# Mutating a nanobody against a head-tail adaptor protein

The target is a head-tail adaptor protein from Nitrobacteraceae.

Target sequence: MRAGDLDRTIRIERATTTPNELGVPHAAWALVATMRAQVLQFATDDREGERGHTTDQTITFRTRWIDGVDLSNRVVYQDQPFTIRQIKEIGRRVGLDIVCERVGP

Starting nanobody, numbered sequentially along the chain: QVQLQESGGGLVQPGGSLRLSCAASGFRFINYLDSWVRQAPGEGREWVSTIFALNGEKYYADSVKGRFTIARDNVKNTLYLLMDSLKSDDTAVYYCARIDAVYDNVVYWGQGTQVTVSS

The predicted pose of the binder on its target:
Amino acid sequence: MRAGDLDRTIRIERATTTPNELGVPHAAWALVATMRAQVLQFATDDREGERGHTTDQTITFRTRWIDGVDLSNRVVYQDQPFTIRQIKEIGRRVGLDIVCERVGP
Amino acid sequence: QVQLQESGGGLVQPGGSLRLSCAASGFRFINYLDSWVRQAPGEGREWVSTIFALNGEKYYADSVKGRFTIARDNVKNTLYLLMDSLKSDDTAVYYCARIDAVYDNVVYWGQGTQVTVSS
């Protein structure tokens, strides 16, 4: 992994719980880290025929290694949140491949 | 499709108990909050209880604290509300709701189940 290949920026966030304006608990997200990343894979799949559809975005981000990232975090890229599906460590704490997905309207 | 299905409502005498269930299907995420919300005739919706799936934290409205218990079975992807010491004021349609924590803005609602507490 070369430093010049990390040409994008992502935010890694963790969930916290906060009440909304009606007092009902909902999730809020706190920043864990802002990371430089390389996009290794990006695919968009628009599913038509099912009303309420659905754009599946799959992106893999390669970053430098950071401790404490797991499947409970989310990634925000270009102001869009993504679910973390898998985290792959590269080398001995050299980097991470973060496999992300977004399914939404 | 994401779907929630409530069950377990019915007619019960004051002081009685019921267990509501909400079966969830079509979800592909782990960071969510599950809630029970109820609506009495002619009134707005009232929040009852919430569980945060990630850490298991449970929250209750003051009106039900000590009488109701929220729980999840993660293997069955099913939300429960155990209602004890029921009062006539608990008569309502009870809805389950799931909030997708990752996407910030998506709440999924069930169709509701009627609970009637009648003396």

All structures and outcomes described here are computed predictions, and none has been checked by experiment.

## Round 1: D104N

Asp104, in the binder's CDR3, only grazes target Trp29. Changing it to asparagine leaves predicted binding about the same. Asn104 brushes target Trp29 and Arg74 without engaging either firmly, which suggests that the negative charge matters little in this setting. The starting design remains the parent sequence.

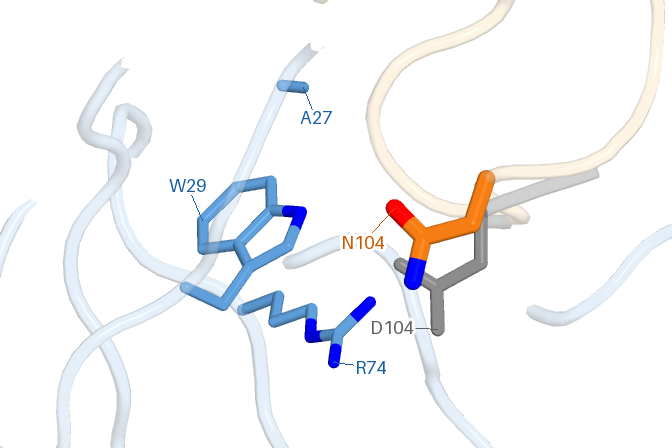
D104N beside target Ala27, Trp29 and Arg74, with the old side chain in gray, the new one in orange and target residues in blue. In every panel, a dashed line is a polar contact in that particular model; the description keeps to bonds found in a majority of the models.

## Round 2: L54N and D104I

Leu54 in CDR2 rests against target Ser72, while Asp104 grazes target Trp29. With the first made polar and the second hydrophobic, the nanobody is predicted to bind worse. It has no reliable modelled position on the target, so contacts cannot show which mutation is responsible. Neither is kept.

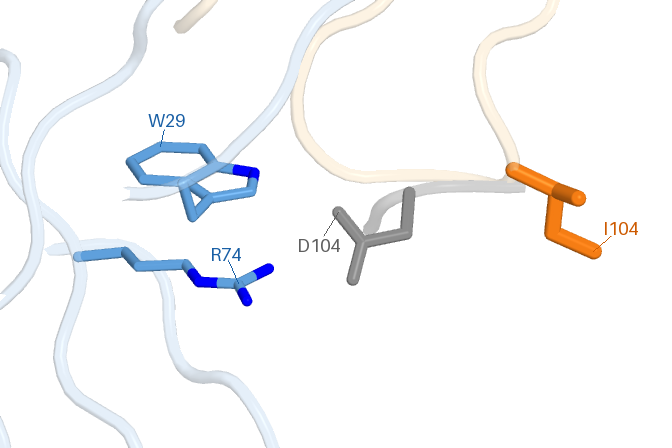
D104I near target Trp29 and Arg74.

## Round 3: N105R

Asn105 in CDR3 makes no lasting contact with the target. With arginine in its place, the modelled interface improves. Arg105 forms a hydrogen bond to the backbone of target Val103, probably because its long side chain carries a donor to a carbonyl beyond asparagine's reach. This variant becomes the parent sequence.

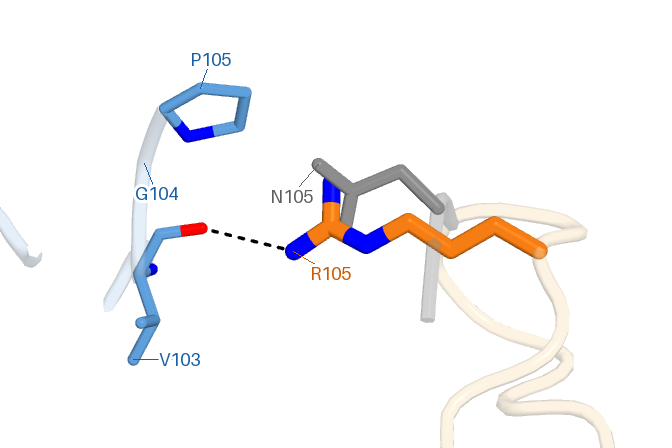
N105R beside target Val103, Gly104 and Pro105, with the old binder laid onto the new pose.

## Round 4: Y59Q

Tyr59 in CDR2 lies against target Thr17 and Pro25 and hydrogen-bonds to Thr17. The glutamine variant is predicted to bind far worse and is discarded. No dependable complex emerges. Glutamine can still form hydrogen bonds, so the likelier loss is the flat aromatic ring, a good packing partner for proline.

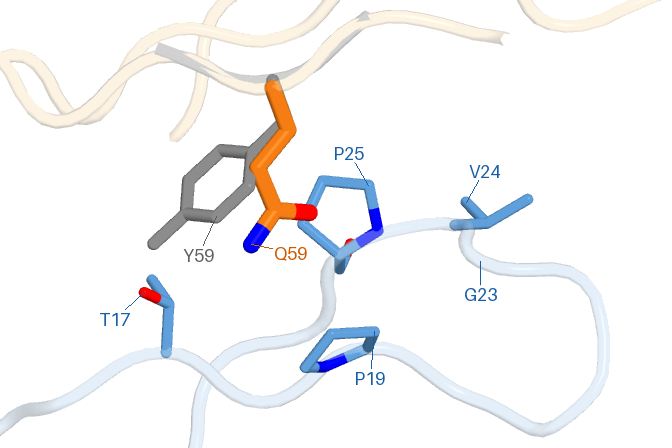
Y59Q near target Thr17, Val24 and Pro25, with the variant laid onto the earlier design's pose.

## Round 5: T50A and D104E

Thr50 in CDR2 sits against target Pro25, and Asp104 now lightly touches target His26 and Ala27. When the first is shortened and the second lengthened, the modelled interface deteriorates sharply, and the binder's placement becomes uncertain. Lost packing on the proline or a poorly accommodated glutamate could each contribute. The parent sequence stands.

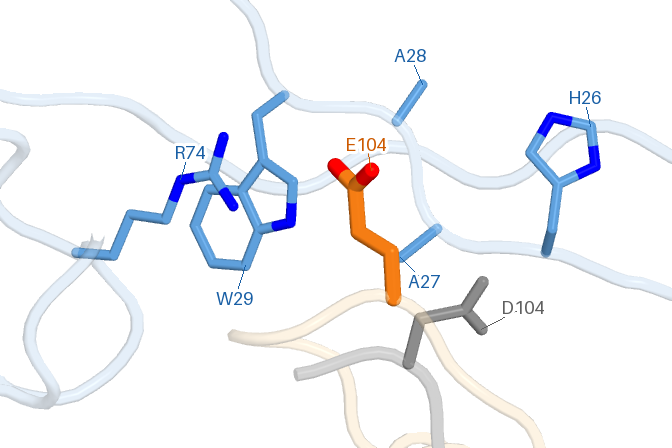
D104E among target His26, Ala27, Trp29 and Arg74.

## Round 6: D104G and R105N

This round removes the Asp104 side chain, which skims target His26 and Ala27, and reverts Arg105, which bonds to the backbone of target Val103. Predicted binding is far worse, with no trustworthy arrangement of the complex. The reversion presumably gives up the gain of round 3, but this pair alone cannot separate its effect from that of glycine. Both are dropped.

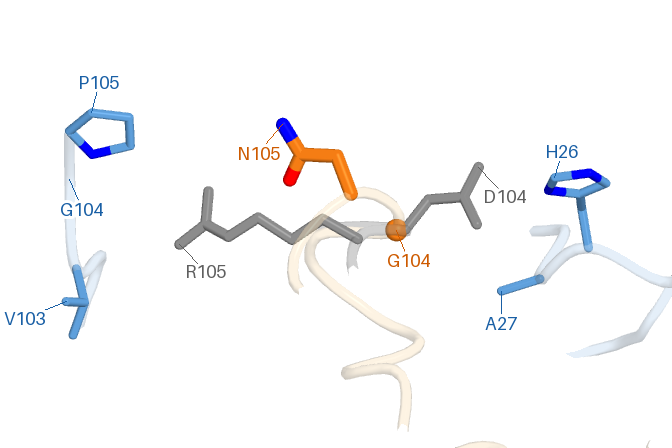
R105N and D104G near target His26, Ala27 and Val103, with the variant laid onto the earlier design's pose.

## Round 7: D104G

Here Asp104, in light contact with target His26 and Ala27, becomes glycine while the binder retains Arg105. The variant is predicted to bind far worse and cannot be placed reliably, so glycine alone is enough to do the damage. Aspartate's faint contacts hardly explain so large a loss. Glycine permits many more backbone conformations and may loosen CDR3. The parent sequence is unchanged.

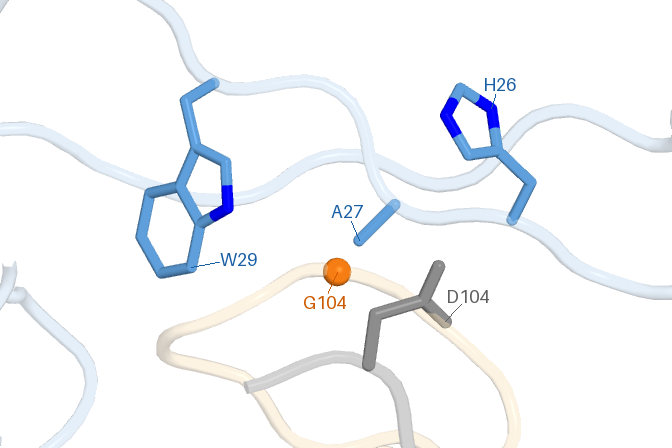
D104G beside target His26, Ala27 and Trp29.

## Round 8: T50L, Y59L and V102I

Binder Thr50 and Tyr59 both meet target Pro25, and Tyr59 also bonds to Thr17. Val102 in CDR3 leans on target Trp29 and uses its backbone to hydrogen-bond to target Arg74. With all three mutated, the modelled interface deteriorates greatly, leaving no credible binding geometry. Hydrophobic character alone seems insufficient at these sites, although the loss cannot be assigned to one mutation. None is carried forward.

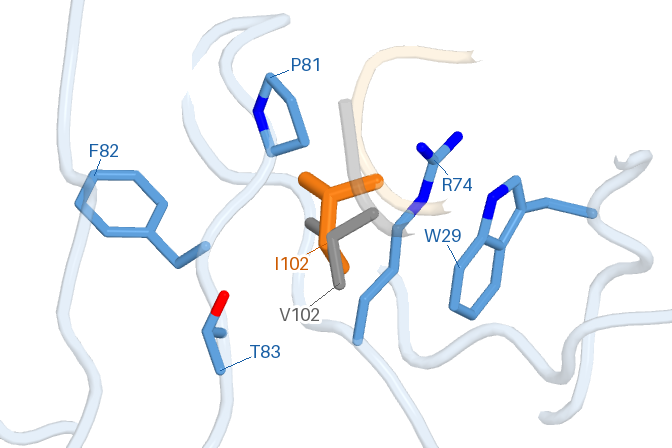
V102I among target Trp29, Arg74, Pro81 and Thr83.

## Round 9: L33Y and D104N

Leu33 in CDR1 contacts target Ala27, while Asp104 skims target His26 and Ala27. The double mutant is predicted to bind better and becomes the parent sequence.

Tyr33 lies against target His26, and Asn104 both packs against target Ala27 and hydrogen-bonds to its backbone. Elsewhere, binder Asn31 gains a bond to the backbone of target Leu71, and binder Phe52 trades target Ala15 for Pro25 and His26. Unlike aspartate, asparagine can donate a hydrogen bond, which may suit this exposed strand. D104N was neutral in round 1, however, so any benefit from it may depend on Tyr33 or Arg105.

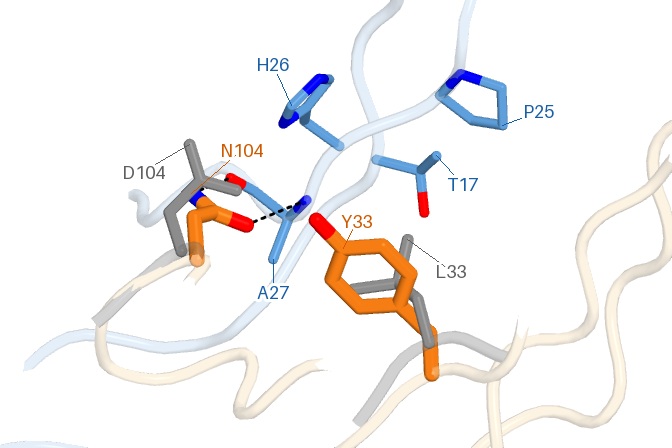
L33Y and D104N beside target Thr17, Pro25, His26 and Ala27.

## Round 10: Y59L

Tyr59 covers target Thr17 and Pro25 in the current parent sequence. Leucine makes predicted binding far worse and is rejected. Leu59 still touches both residues, but binder Phe52 loses its contact with Pro25. Together with round 4, this suggests that the site needs tyrosine's shape, and perhaps its hydroxyl, since neither a polar nor an aliphatic substitute serves.

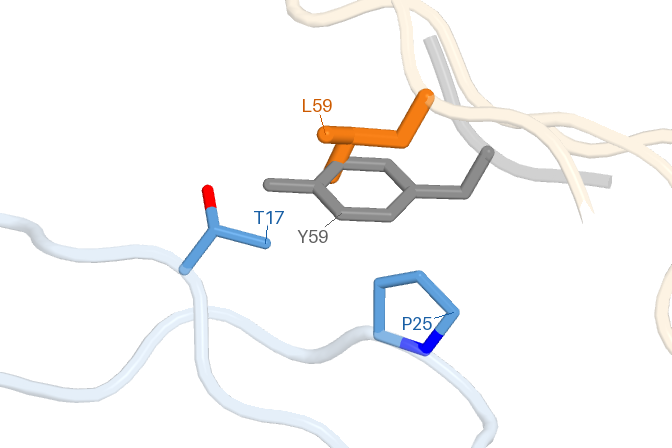
Y59L beside target Thr17 and Pro25.

## Round 11: F52W and L54I

In CDR2, Phe52 spreads across target Thr17, Pro25, His26 and Ala27, and Leu54 meets target Ser72. The modelled interface deteriorates with this pair, which is set aside. Ile54 keeps the Ser72 contact, whereas Trp52 retains only Ala27. The larger ring may sit less comfortably in this particular sequence, though neither mutation is tested alone.

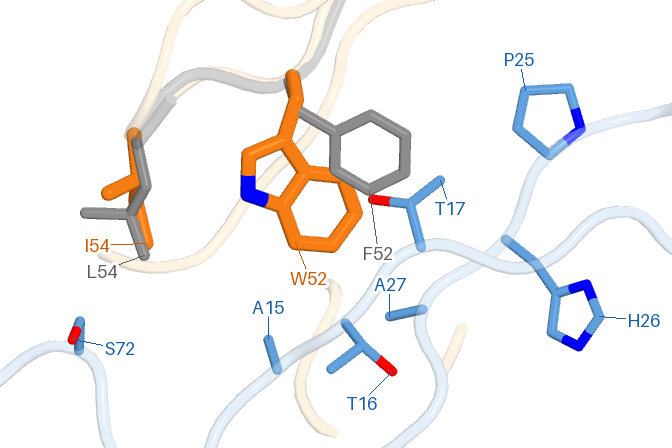
F52W and L54I with target Thr17, Pro25, His26, Ala27 and Ser72.

## Round 12: R28T, F29L and N55K

Arg28 in CDR1 formed salt bridges with target Asp56 and Glu101 in the starting design, but now has no stable partner. Neighboring Phe29 grazes target Arg85, and Asn55 in CDR2 makes no persistent contact. Predicted binding is essentially unchanged by the three mutations, so the parent sequence stays. Thr28 brushes Arg85, while Leu29 and Lys55 find no steady contact, consistent with positions at the rim of the interface.

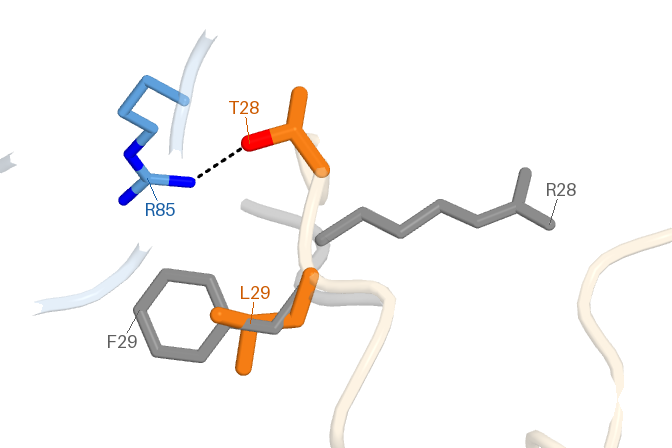
R28T and F29L near target Arg85.

## Round 13: F29Y, Y103L and N104L

Phe29 lightly touches target Arg85. In CDR3, Tyr103 rests on target Pro81 and Arg102, and Asn104 bonds to the backbone of target Ala27. The triple mutant is predicted to bind far worse, has no well-defined placement and is discarded. The two leucines are plausible causes, since they remove an aromatic ring and a hydrogen-bonding amide, but an effect of Tyr29 cannot be excluded.

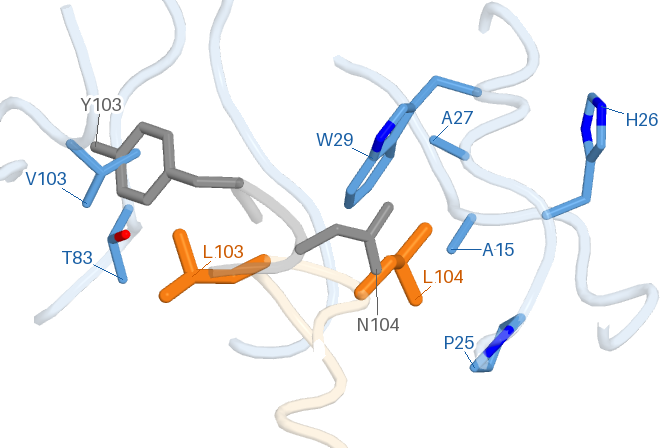
N104L and Y103L with target His26, Ala27, Trp29, Thr83 and Val103.

## Round 14: T50D, F52K and V102A

Thr50 touches target Pro25, Phe52 spans target Thr17 and Pro25 through Ala27, and Val102 fits against target Trp29 and Arg74. Mutating them together makes the modelled interface deteriorate severely, and no convincing complex remains. Placing charges against a largely nonpolar patch probably costs favorable interactions with water, while alanine offers less packing surface than valine. These effects cannot be separated, and the parent sequence is retained.

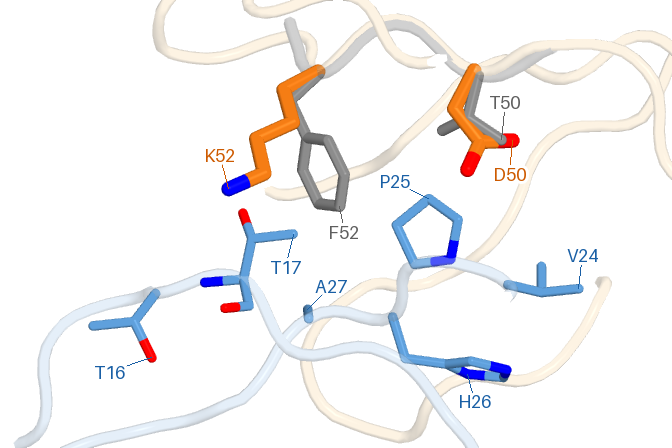
F52K and T50D near target Thr17, Pro25, His26 and Ala27, with the variant laid onto the earlier design's pose.

## Round 15: L54I and N55K

Leu54 lies against target Ser72, and Asn55 has no regular partner. The variant is predicted to bind about as well as the parent sequence and is not adopted. Ile54 preserves the Ser72 contact and Lys55 adds nothing steady, suggesting that either branched hydrophobic side chain can serve at position 54.

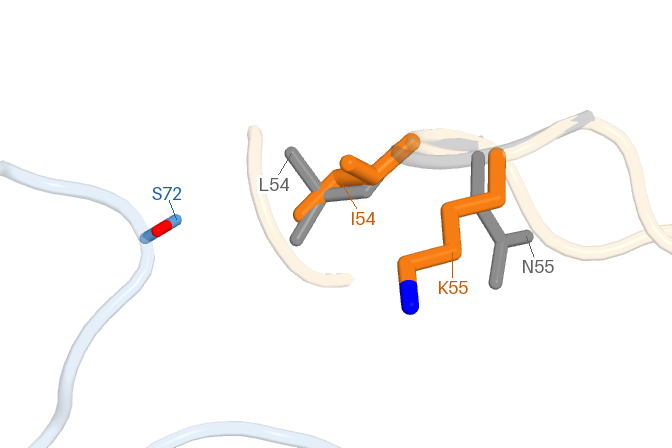
L54I and N55K near target Ser72.

## Round 16: F29L, F52W and N55K

Phe29 skims target Arg85, Phe52 covers target Thr17 and Pro25 through Ala27, and Asn55 still lacks a steady contact. With these three mutations the modelled interface improves, and the variant becomes the parent sequence.

Trp52 settles against target Ala15, Lys55 brushes target Asp70 and Ser72, and Leu29 has no lasting contact. Binder Ile30 gains packing against target Thr83 and Arg85, and binder Tyr33 gains a hydrogen bond to target Thr17. In exchange, binder Asn31 loses its bond to Leu71 and its packing against Ser72, and binder Val102 leaves Trp29.

Each mutation appeared earlier in a neutral or unfavorable combination. The gain may therefore come from a small resettling of the whole interface, and no single mutation can take the credit.

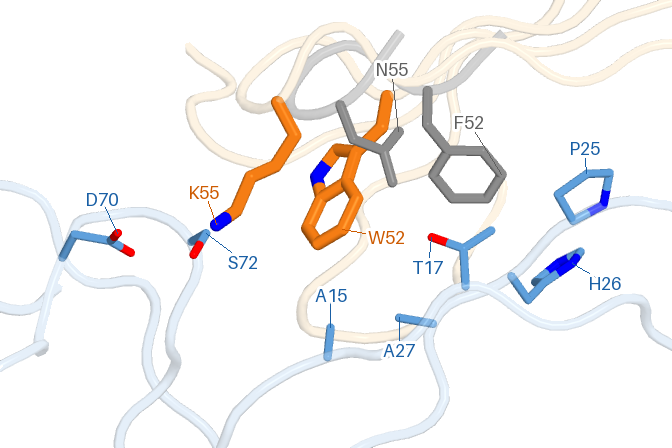
F52W and N55K with target Ala15, Thr17, Pro25, Asp70 and Ser72.

## Round 17: V102H

Val102 nestles among target Arg74, Pro81 and Thr83, with its backbone bonded to Arg74. The histidine variant is predicted to bind worse and is not kept.

His102 retains the backbone bond, adds hydrogen bonds to target Arg74 and Thr83, and reaches target Trp29 and Val103. Binder Tyr103 gains packing against target Val103 and Pro105 but loses its bond to the Pro81 backbone. In CDR1, Ile30 leaves target Leu71, and Asn31 loses its bond to the backbone of target Ser72. The bulkier ring may shift the binder, so that local gains cost more valuable contacts elsewhere.

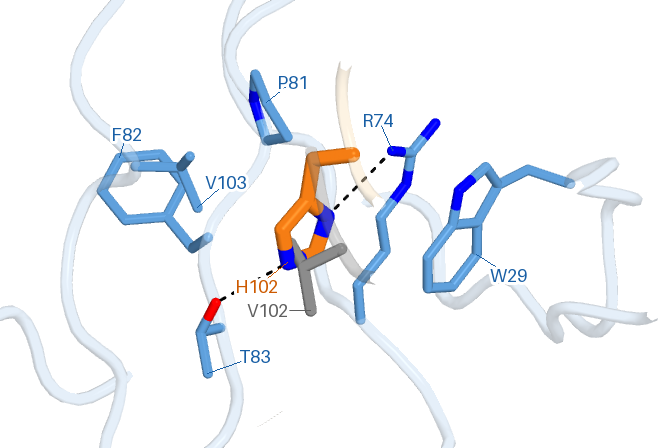
V102H among target Trp29, Arg74, Pro81, Thr83 and Val103.

## The final design

The best design is that of round 16. It carries F29L, L33Y, F52W, N55K, D104N and N105R, and is predicted to bind far better than the starting nanobody, with a confidently modelled interface.

Final sequence: QVQLQESGGGLVQPGGSLRLSCAASGFRLINYYDSWVRQAPGEGREWVSTIWALKGEKYYADSVKGRFTIARDNVKNTLYLLMDSLKSDDTAVYYCARIDAVYNRVVYWGQGTQVTVSS

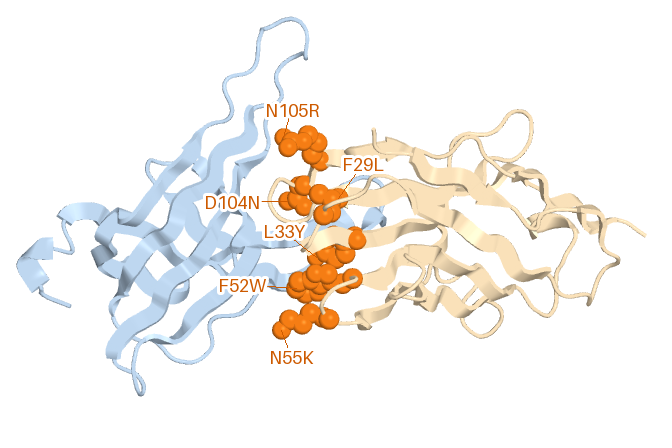
The final complex, with the target in pale blue, the binder in pale orange and side chains that differ from the start as orange spheres.

## What this target wants from a binder

The predictions favor aromatic, uncharged side chains over the target strands bearing Ala15, Thr17 and Gly23 through Ala27. Binder Tyr33, Trp47, Trp52 and Tyr59 cover this surface alongside the small Thr50, and both tyrosines bond to Thr17. The evidence is clearest for Tyr59, whereas the value of tryptophan at 52 depends on the accompanying mutations.

In CDR3, they favor a compact valine at 102, with Tyr103 against target Pro81, and backbone hydrogen bonds from Ala101 and Val102 to target Trp29 and Arg74. Asn104 suits the backbone of target Ala27. Arginine at 105 helps when introduced, although its bond is not among the final design's main contacts. Binder Ile30, Asn31 and Leu54 complete the interface around target Leu71 and Ser72, with two hydrophobic side chains and a hydrogen-bonding amide.

The predictions disfavor glycine at 104, histidine at 102, and glutamine or leucine at 59. Less certainly, because the mutations came in groups, they disfavor charges at 50 and 52 and leucines at 103 and 104. Overall they favor side chains that let all three loops sit on the target together, even over those that make more contacts locally.